Reshaping a nanobody against a Pediococcus N-acetyltransferase

An aspartate sits on a helix of this Pediococcus N-acetyltransferase, a negative charge right beside a patch of aromatic rings. Our nanobody starts out covering both. All structures and binding effects here are computed estimates that would need confirming by experiment.

Target sequence: MGLLSFIPELNNIDRINHELDWYAASDDRSLFLQKNQDGDFIGLVGIEKQAPYLMIHHLAFIPQQQTSEHEDEIFDFLSDYYPDLQMMGTIETTPILAKWEKKKHDQDE

Starting nanobody, numbered sequentially rather than by an antibody scheme: QLQLVESGGGLVQAGGSMRLSCAASRNIDRKPVGWHRQAPGKQRELVAKIVGGITDYADSVKGRFTISRDNTKNTVYLQMNSLKVEDTAVYYCAAKLGVGSPYYWGQGTQVTVSS

Folding the sequences together gives this model.
């Protein structure tokens, strides 16, 4: 399962392998996989630590699995795992991150 | 307040398997939960973490340990396979109830791996 967050519904193995190599090339980069209740992989998030920021480079889900619940699990995980880094998105991931941040703000109110 | 109770520890031979349980006094579905361990004379270290369907592991246990959650219970598990003497430690469960909440810790369960 590749970097479908940039090109939905496309499956290009060469691009997937290139991005996997990029993530593997630095200890500051990580790719996390998300499973459903049955243990099937349904999504992924790719990040890079650039203190004081945590860059959210890639966020992808298989069809029908991009729900608010699944998105919230990812950002809750990252927020807890990297509590000292400020999350930042790309052009593609910022809208989803911003939705999560608004929920966090409303819950704190 | 959240109470966590670890169980399932004990003595096991190297190469063996063991499953730890962490029972929570309140609903921790989708909440951050981690297993940590502390060997004698060492600092406590994160072993495995789960939030919803996302997990991560310390390099020293990848491929051998699996953290999981029972969605029908307030229970998180740590399945430990191919155990090594170096895995000997007190294992602690830690969980968080939400944004801004502190981590709550269990009392720990001893795992002893003999050669």
């Amino acid at each position: 399962m590749g970097l479908l967050s940039f090109i939905p519904e496309l499956n290009n193995i060469d691009r997937i392998n290139h991005e996997l190599d990029w993530y593997a090339a630095s200890d500051d980069r990580s790719l996390f996989l998300q499973k459903n209740q049955d243990g099937d992989f349904i999504g992924l998030v790719g990040i890079e630590k650039q203190a004081p920021y945590l860059m959210i480079h890639h966020l992808a889900f298989i069809p029908q699995q991009q729900t608010s619940e699944h998105e919230d699990e990812i950002f809750d995980f990252l927020s807890d795992y990297y509590p000292d880094l400020q999350m930042m998105g790309t052009i593609e991931t910022t809208p989803i991150l911003a939705k999560w941040e608004k929920k966090k703000h409303d819950q704190d109110e | 307040q959240l109470q966590l109770v670890e169980s399932g520890g004990g003595l096991v031979q190297a190469g063996g398997s063991m499953r730890l349980s962490c029972a929570a006094s309140r609903n921790i579905d989708r909440k951050p939960v981690g297993w940590h361990r502390q060997a004698p004379g060492k600092q406590r270290e994160l072993v495995a973490k789960i939030v919803g369907g996302i997990t991560d592991y310390a390099d020293s246990v990848k491929g051998r340990f699996t953290i999981s959650r029972d969605n029908t219970k307030n229970t998180v598990y740590l399945q430990m396979n191919s155990l090594k003497v170096e895995d000997t430690a007190v294992y602690y469960c830690a969980a968080k109830l939400g944004v801004g909440s502190p981590y709550y810790w269990g009392q720990g369960t001893q795992v002893t791996v003999s050669s």

That aspartate is the target's D80. It forms salt bridges with binder K49 and K96, hydrogen bonds with binder Y103 and touches binder P32. The rings belong to target F32, F77 and Y81, which face the nanobody's CDR2 loop. Each round makes one or more swaps in the running best, initially this starting design.

Round 1. Do K49W, I54L, V99G and Y103H together make a stronger binder, a weaker one, or no change?

Prediction: A weaker binder. In CDR2, K49 pairs with target D80 and I54 rests against target Q34, I74 and F77. In CDR3, V99 touches target K104 and Y103 bonds to D80. The variant cannot be placed reliably on the target, and no single swap can take the blame.

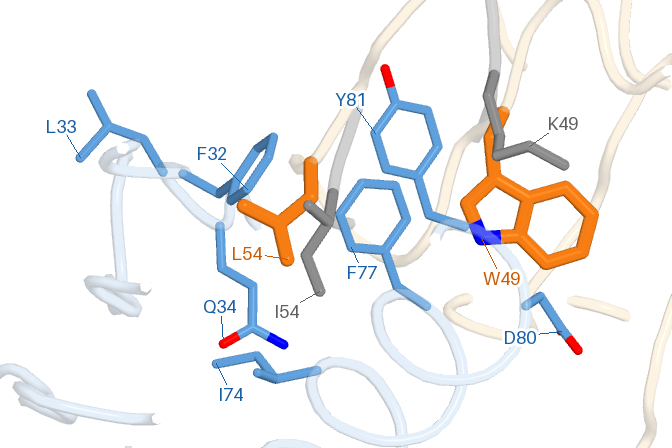
I54L and K49W near target F77, D80 and Y81, with old side chains gray, new ones orange and target residues blue. These views use one predicted model apiece and draw its polar contacts as dashes; the text counts only contacts that most of the models share.

Round 2. How does predicted affinity respond to R30K?

Prediction: It holds about steady. In CDR1, lysine keeps arginine's salt bridges to target E69 and E73, suggesting that either positive side chain suits this acidic pair. The running best keeps R30.

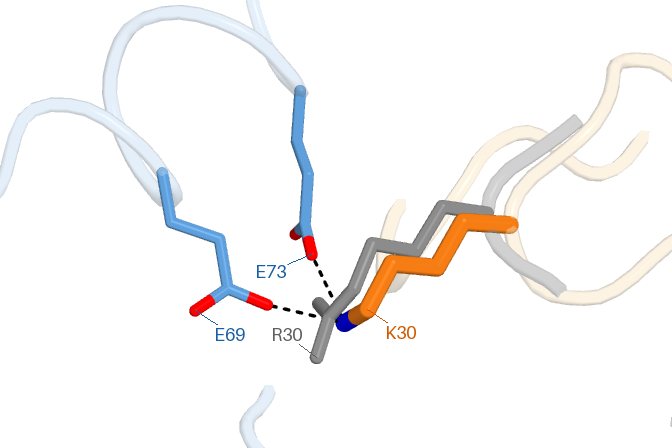
R30K beside target E69 and E73.

Round 3. Is R30G harmful or helpful?

Prediction: Harmful, apparently. Glycine has no side chain to reach target E69 and E73, and the binding position becomes uncertain. Losing the salt bridges is the likely cost.

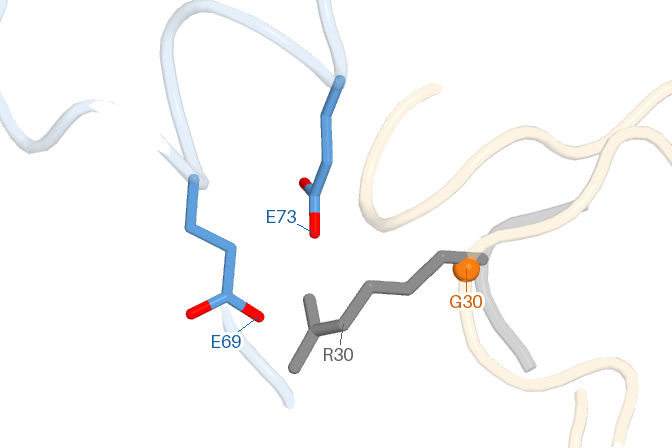
R30G beside target E69 and E73.

Round 4. Where does V51W belong: stronger binder, weaker binder or no change?

Prediction: Weaker binder. This CDR2 valine nestles against target D76 and F77. With tryptophan, no dependable complex emerges, perhaps because the large ring cannot fit so close to the helix.

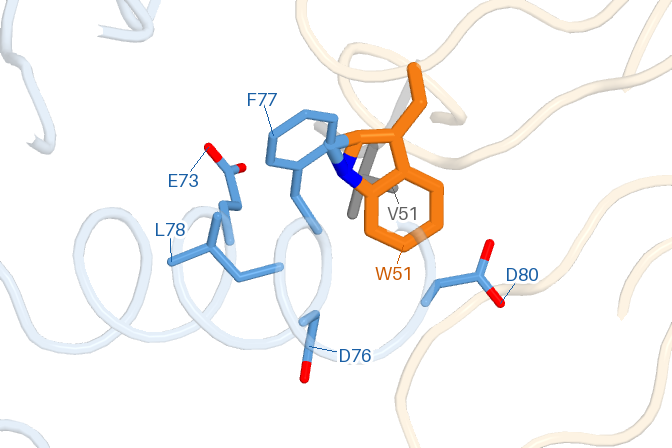
V51W near target D76, F77 and D80.

Round 5. What does R30Y do to predicted affinity?

Prediction: It falls. Tyrosine can hydrogen bond but cannot replace the salt bridges to target E69 and E73, and its own contacts are unclear. Alongside lysine and glycine, it suggests that charge is what counts here in the starting design.

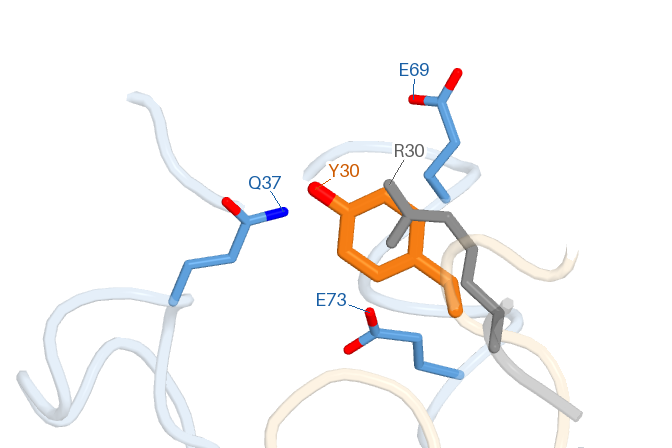
R30Y near target Q37, E69 and E73.

Round 6. Does D56V hurt or help?

Prediction: It helps greatly, apparently. The CDR2 aspartate touches target F32 and Y81 and hydrogen bonds to Y81. Valine gives up that bond and lies against F32, F77 and Y81. A carboxylate is costly to pull out of water, so a nonpolar side chain probably suits these rings better. D56V joins the running best.

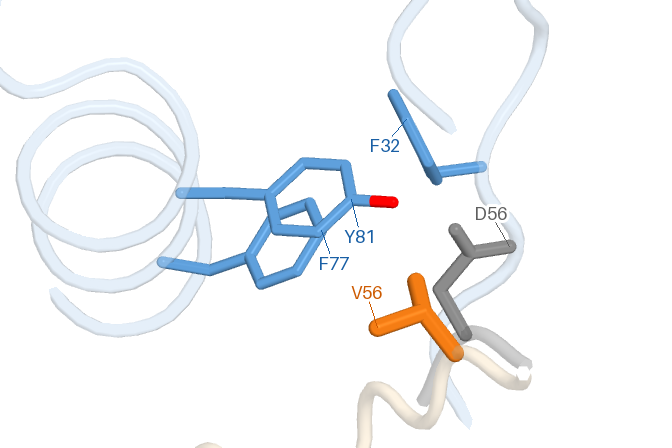
D56V among target F32, F77 and Y81.

Round 7. Does D29S give a stronger binder, a weaker one, or no change?

Prediction: Essentially no change. Neither aspartate nor serine makes lasting contact with the target from this CDR1 position. The running best keeps D29.

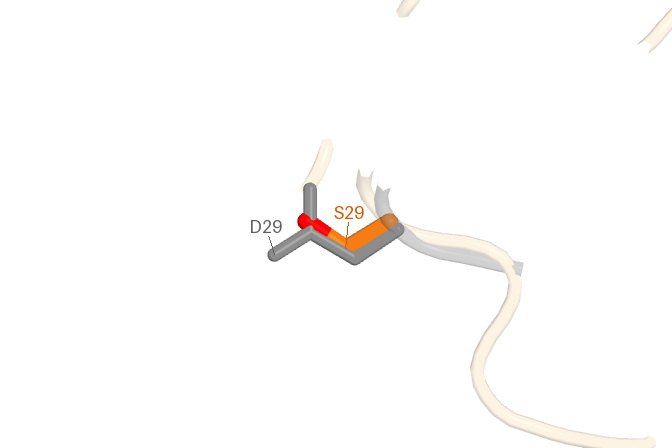
D29S, with no target residue near enough to draw.

Round 8. How does predicted affinity change with Y103F?

Prediction: It falls sharply. This CDR3 tyrosine leans on target D80 and hydrogen bonds to it. Phenylalanine lacks only the hydroxyl, yet leaves no trustworthy binding arrangement, which points to that bond as an anchor.

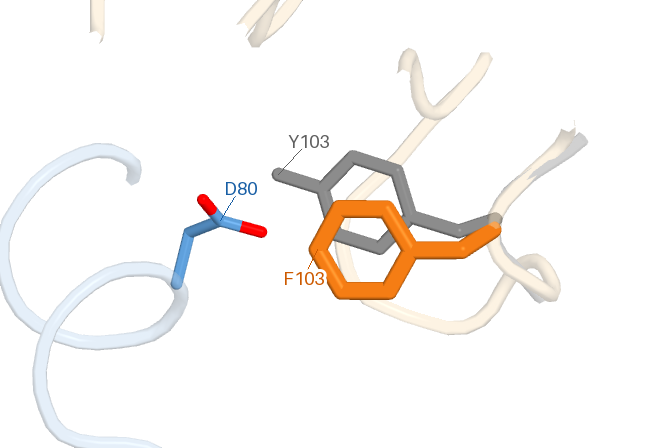
Y103F beside target D80.

Round 9. Is K49H harmful or helpful?

Prediction: Very harmful, apparently. The CDR2 lysine's salt bridge to target D80 gives way to a hydrogen bond, plus contact with target F77. Histidine is shorter and mostly neutral, so the missing charge probably outweighs what it adds.

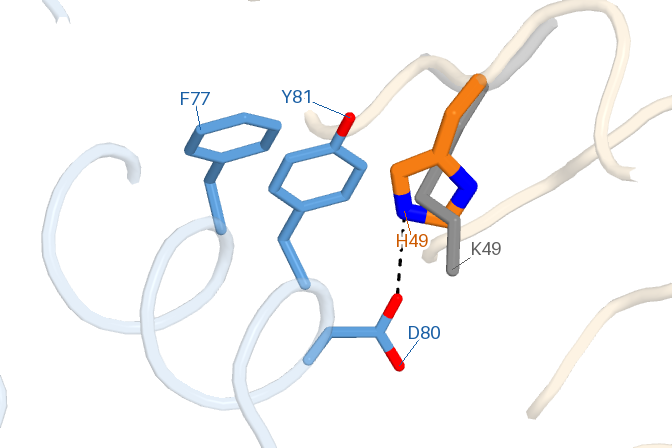
K49H near target F77, D80 and Y81.

Round 10. Which bin fits P32A, V51E, G53S and V56A together: stronger, weaker or unchanged?

Prediction: A much weaker binder. Beforehand, binder P32 touches target D80, V51 and V56 both meet target F77, and G53 bonds through its backbone to target K35 and E73. The variant's placement is unresolved. Glutamate near target D76 could be repelled, and the alanines could leave gaps, but these effects cannot be separated.

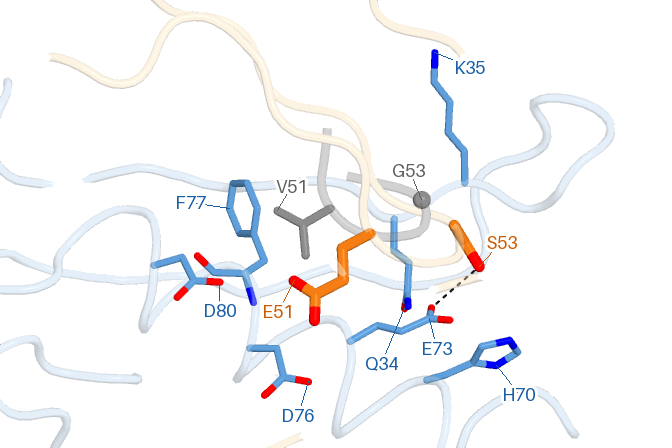
G53S and V51E near target K35, E73, D76 and F77.

Round 11. What happens to predicted affinity with D29S, R30G, G100Y and S101G?

Prediction: It rises. In CDR3, Y100 reaches target K104 and D108, where glycine has no lasting contact. Meanwhile, binder V99 leaves K104, and R30G removes the salt bridges to target E69 and E73. Binder positions 29 and 101 stay off the interface.

The new ring may pay for those losses, though no variant isolates it. Notice that R30G, harmful alone in the starting design, is tolerated in this setting. All four swaps enter the running best.

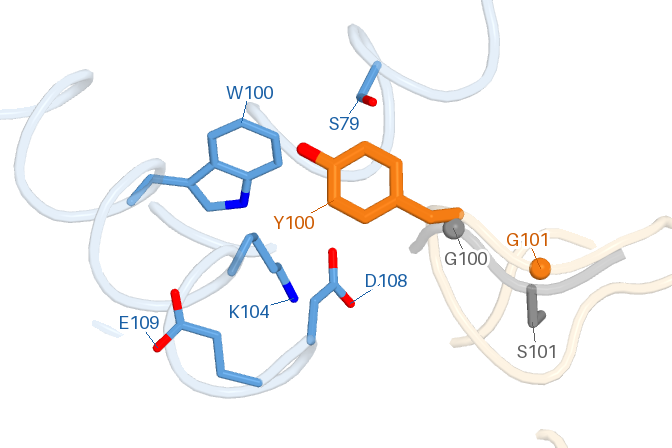
G100Y and S101G near target W100, K104 and D108.

Round 12. Does G53A hurt or help?

Prediction: It hurts badly, apparently. This CDR2 glycine's backbone hydrogen bonds to target E73 and to the backbone of target K35, on a strand. With alanine, the complex is no longer well defined. The loop may depend on a backbone shape that glycine adopts most easily.

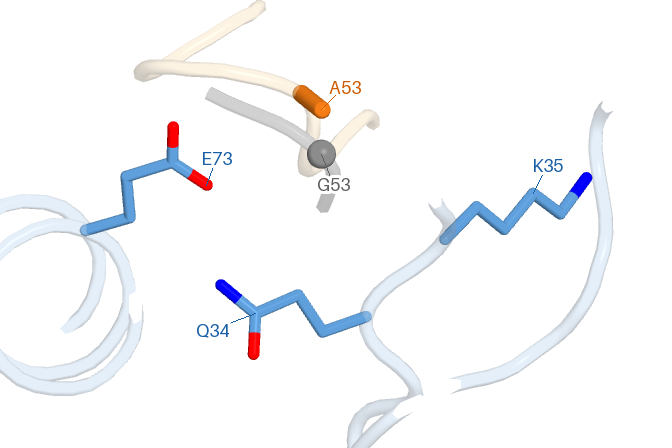
G53A near target Q34, K35 and E73.

Round 13. Is the binder stronger, weaker or unchanged with V51L?

Prediction: Weaker. Leucine touches target D76 and F77 just as valine does, so the contacts do not explain the drop. Taken with V51W, it hints that this CDR2 position prefers a compact side chain.

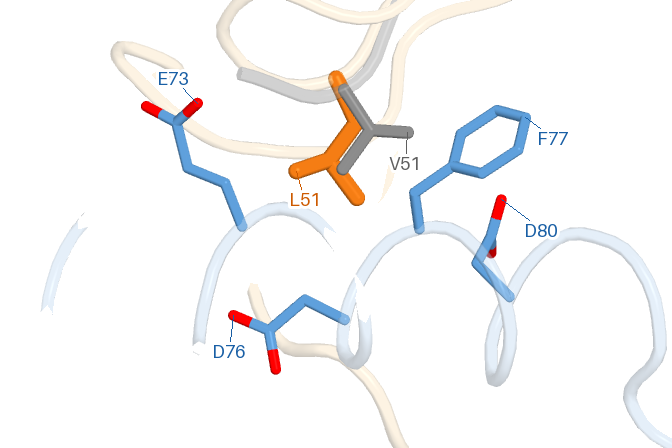
V51L near target D76 and F77.

Round 14. How does predicted affinity respond to S29R, G53S, V99I and Y100F?

Prediction: It falls. Binder R29 stays off the interface, and I99 keeps the contact V99 now has with target D76. Binder F100 retains target K104 but trades D108 for the target's W100. Binder S53 still hydrogen bonds to target K35 and E73, though without glycine's backbone pairing. That loss is a plausible cause, but the other swaps may contribute.

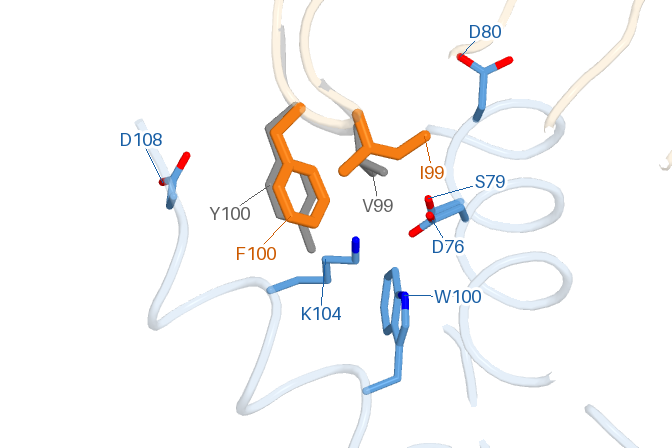
Y100F and V99I near target D76, W100, K104 and D108.

Round 15. Is V56D harmful or helpful?

Prediction: Very harmful, apparently. The restored aspartate touches target F32, F77 and Y81, as valine does, and regains its hydrogen bond to Y81. Binder K49 also picks up contact with Y81. Extra contacts evidently need not improve a design, and the likely problem is again a charge buried among rings.

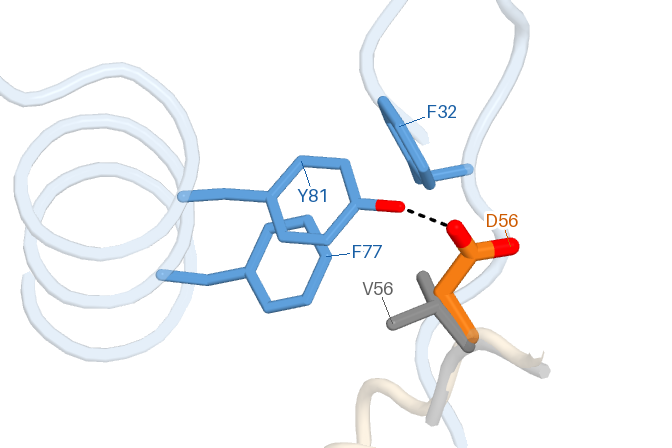
V56D among target F32, F77 and Y81.

Round 16. Do P32T, V51I, V56N and Y100F leave the binder stronger, weaker or unchanged?

Prediction: Much weaker. The original residues touch target D80, D76, the aromatic patch, K104 and D108, while the variant's contacts cannot be assigned with confidence. A polar asparagine among the rings is one suspect, but it is not tested alone.

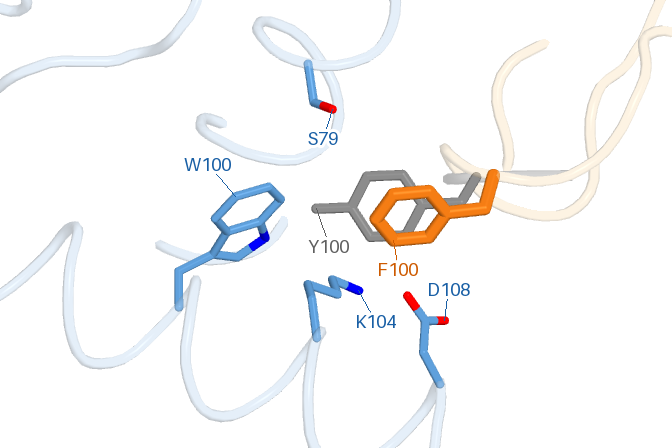
Y100F near target W100, K104 and D108, with the variant laid onto the earlier design's pose.

The overall best is the design from round 11, carrying D29S, R30G, D56V, G100Y and S101G. It is predicted to bind far better than the start, with a confidently modelled interface.

Final nanobody: QLQLVESGGGLVQAGGSMRLSCAASRNISGKPVGWHRQAPGKQRELVAKIVGGITVYADSVKGRFTISRDNTKNTVYLQMNSLKVEDTAVYYCAAKLGVYGPYYWGQGTQVTVSS

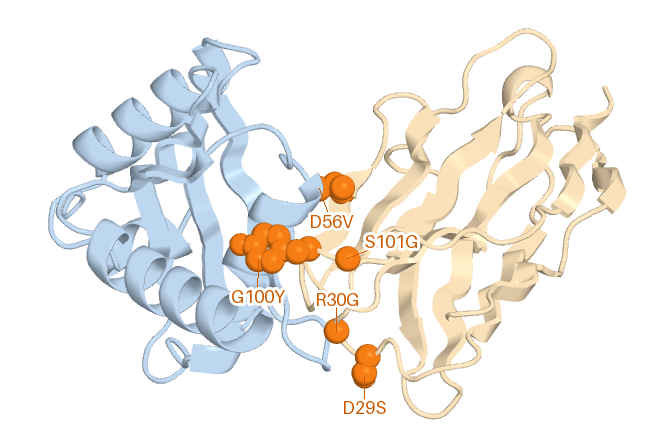
The whole final complex, with the target pale blue, the binder pale orange and side chains that differ from the start as orange spheres.

So what does this target want? Around its D80, the predictions favor positive charge and a hydrogen bond donor, supplied by binder K49, K96 and Y103, with P32 alongside. Against its aromatic patch they favor modest nonpolar side chains: V51, I54 and especially V56. Beside its strand they favor G53 and its backbone bonds. The case for binder P32, I54 and K96 rests on contacts, since none is changed alone.

Toward the edge, binder Y100 against target K104 and D108 looks useful, although it arrives with other swaps. A positive charge at binder position 30 suits the starting design, but the best design manages without it.

The predictions argue against removing the charge at binder position 49 or the hydroxyl at 103, enlarging 51, adding a side chain at 53, or placing an acid at 56.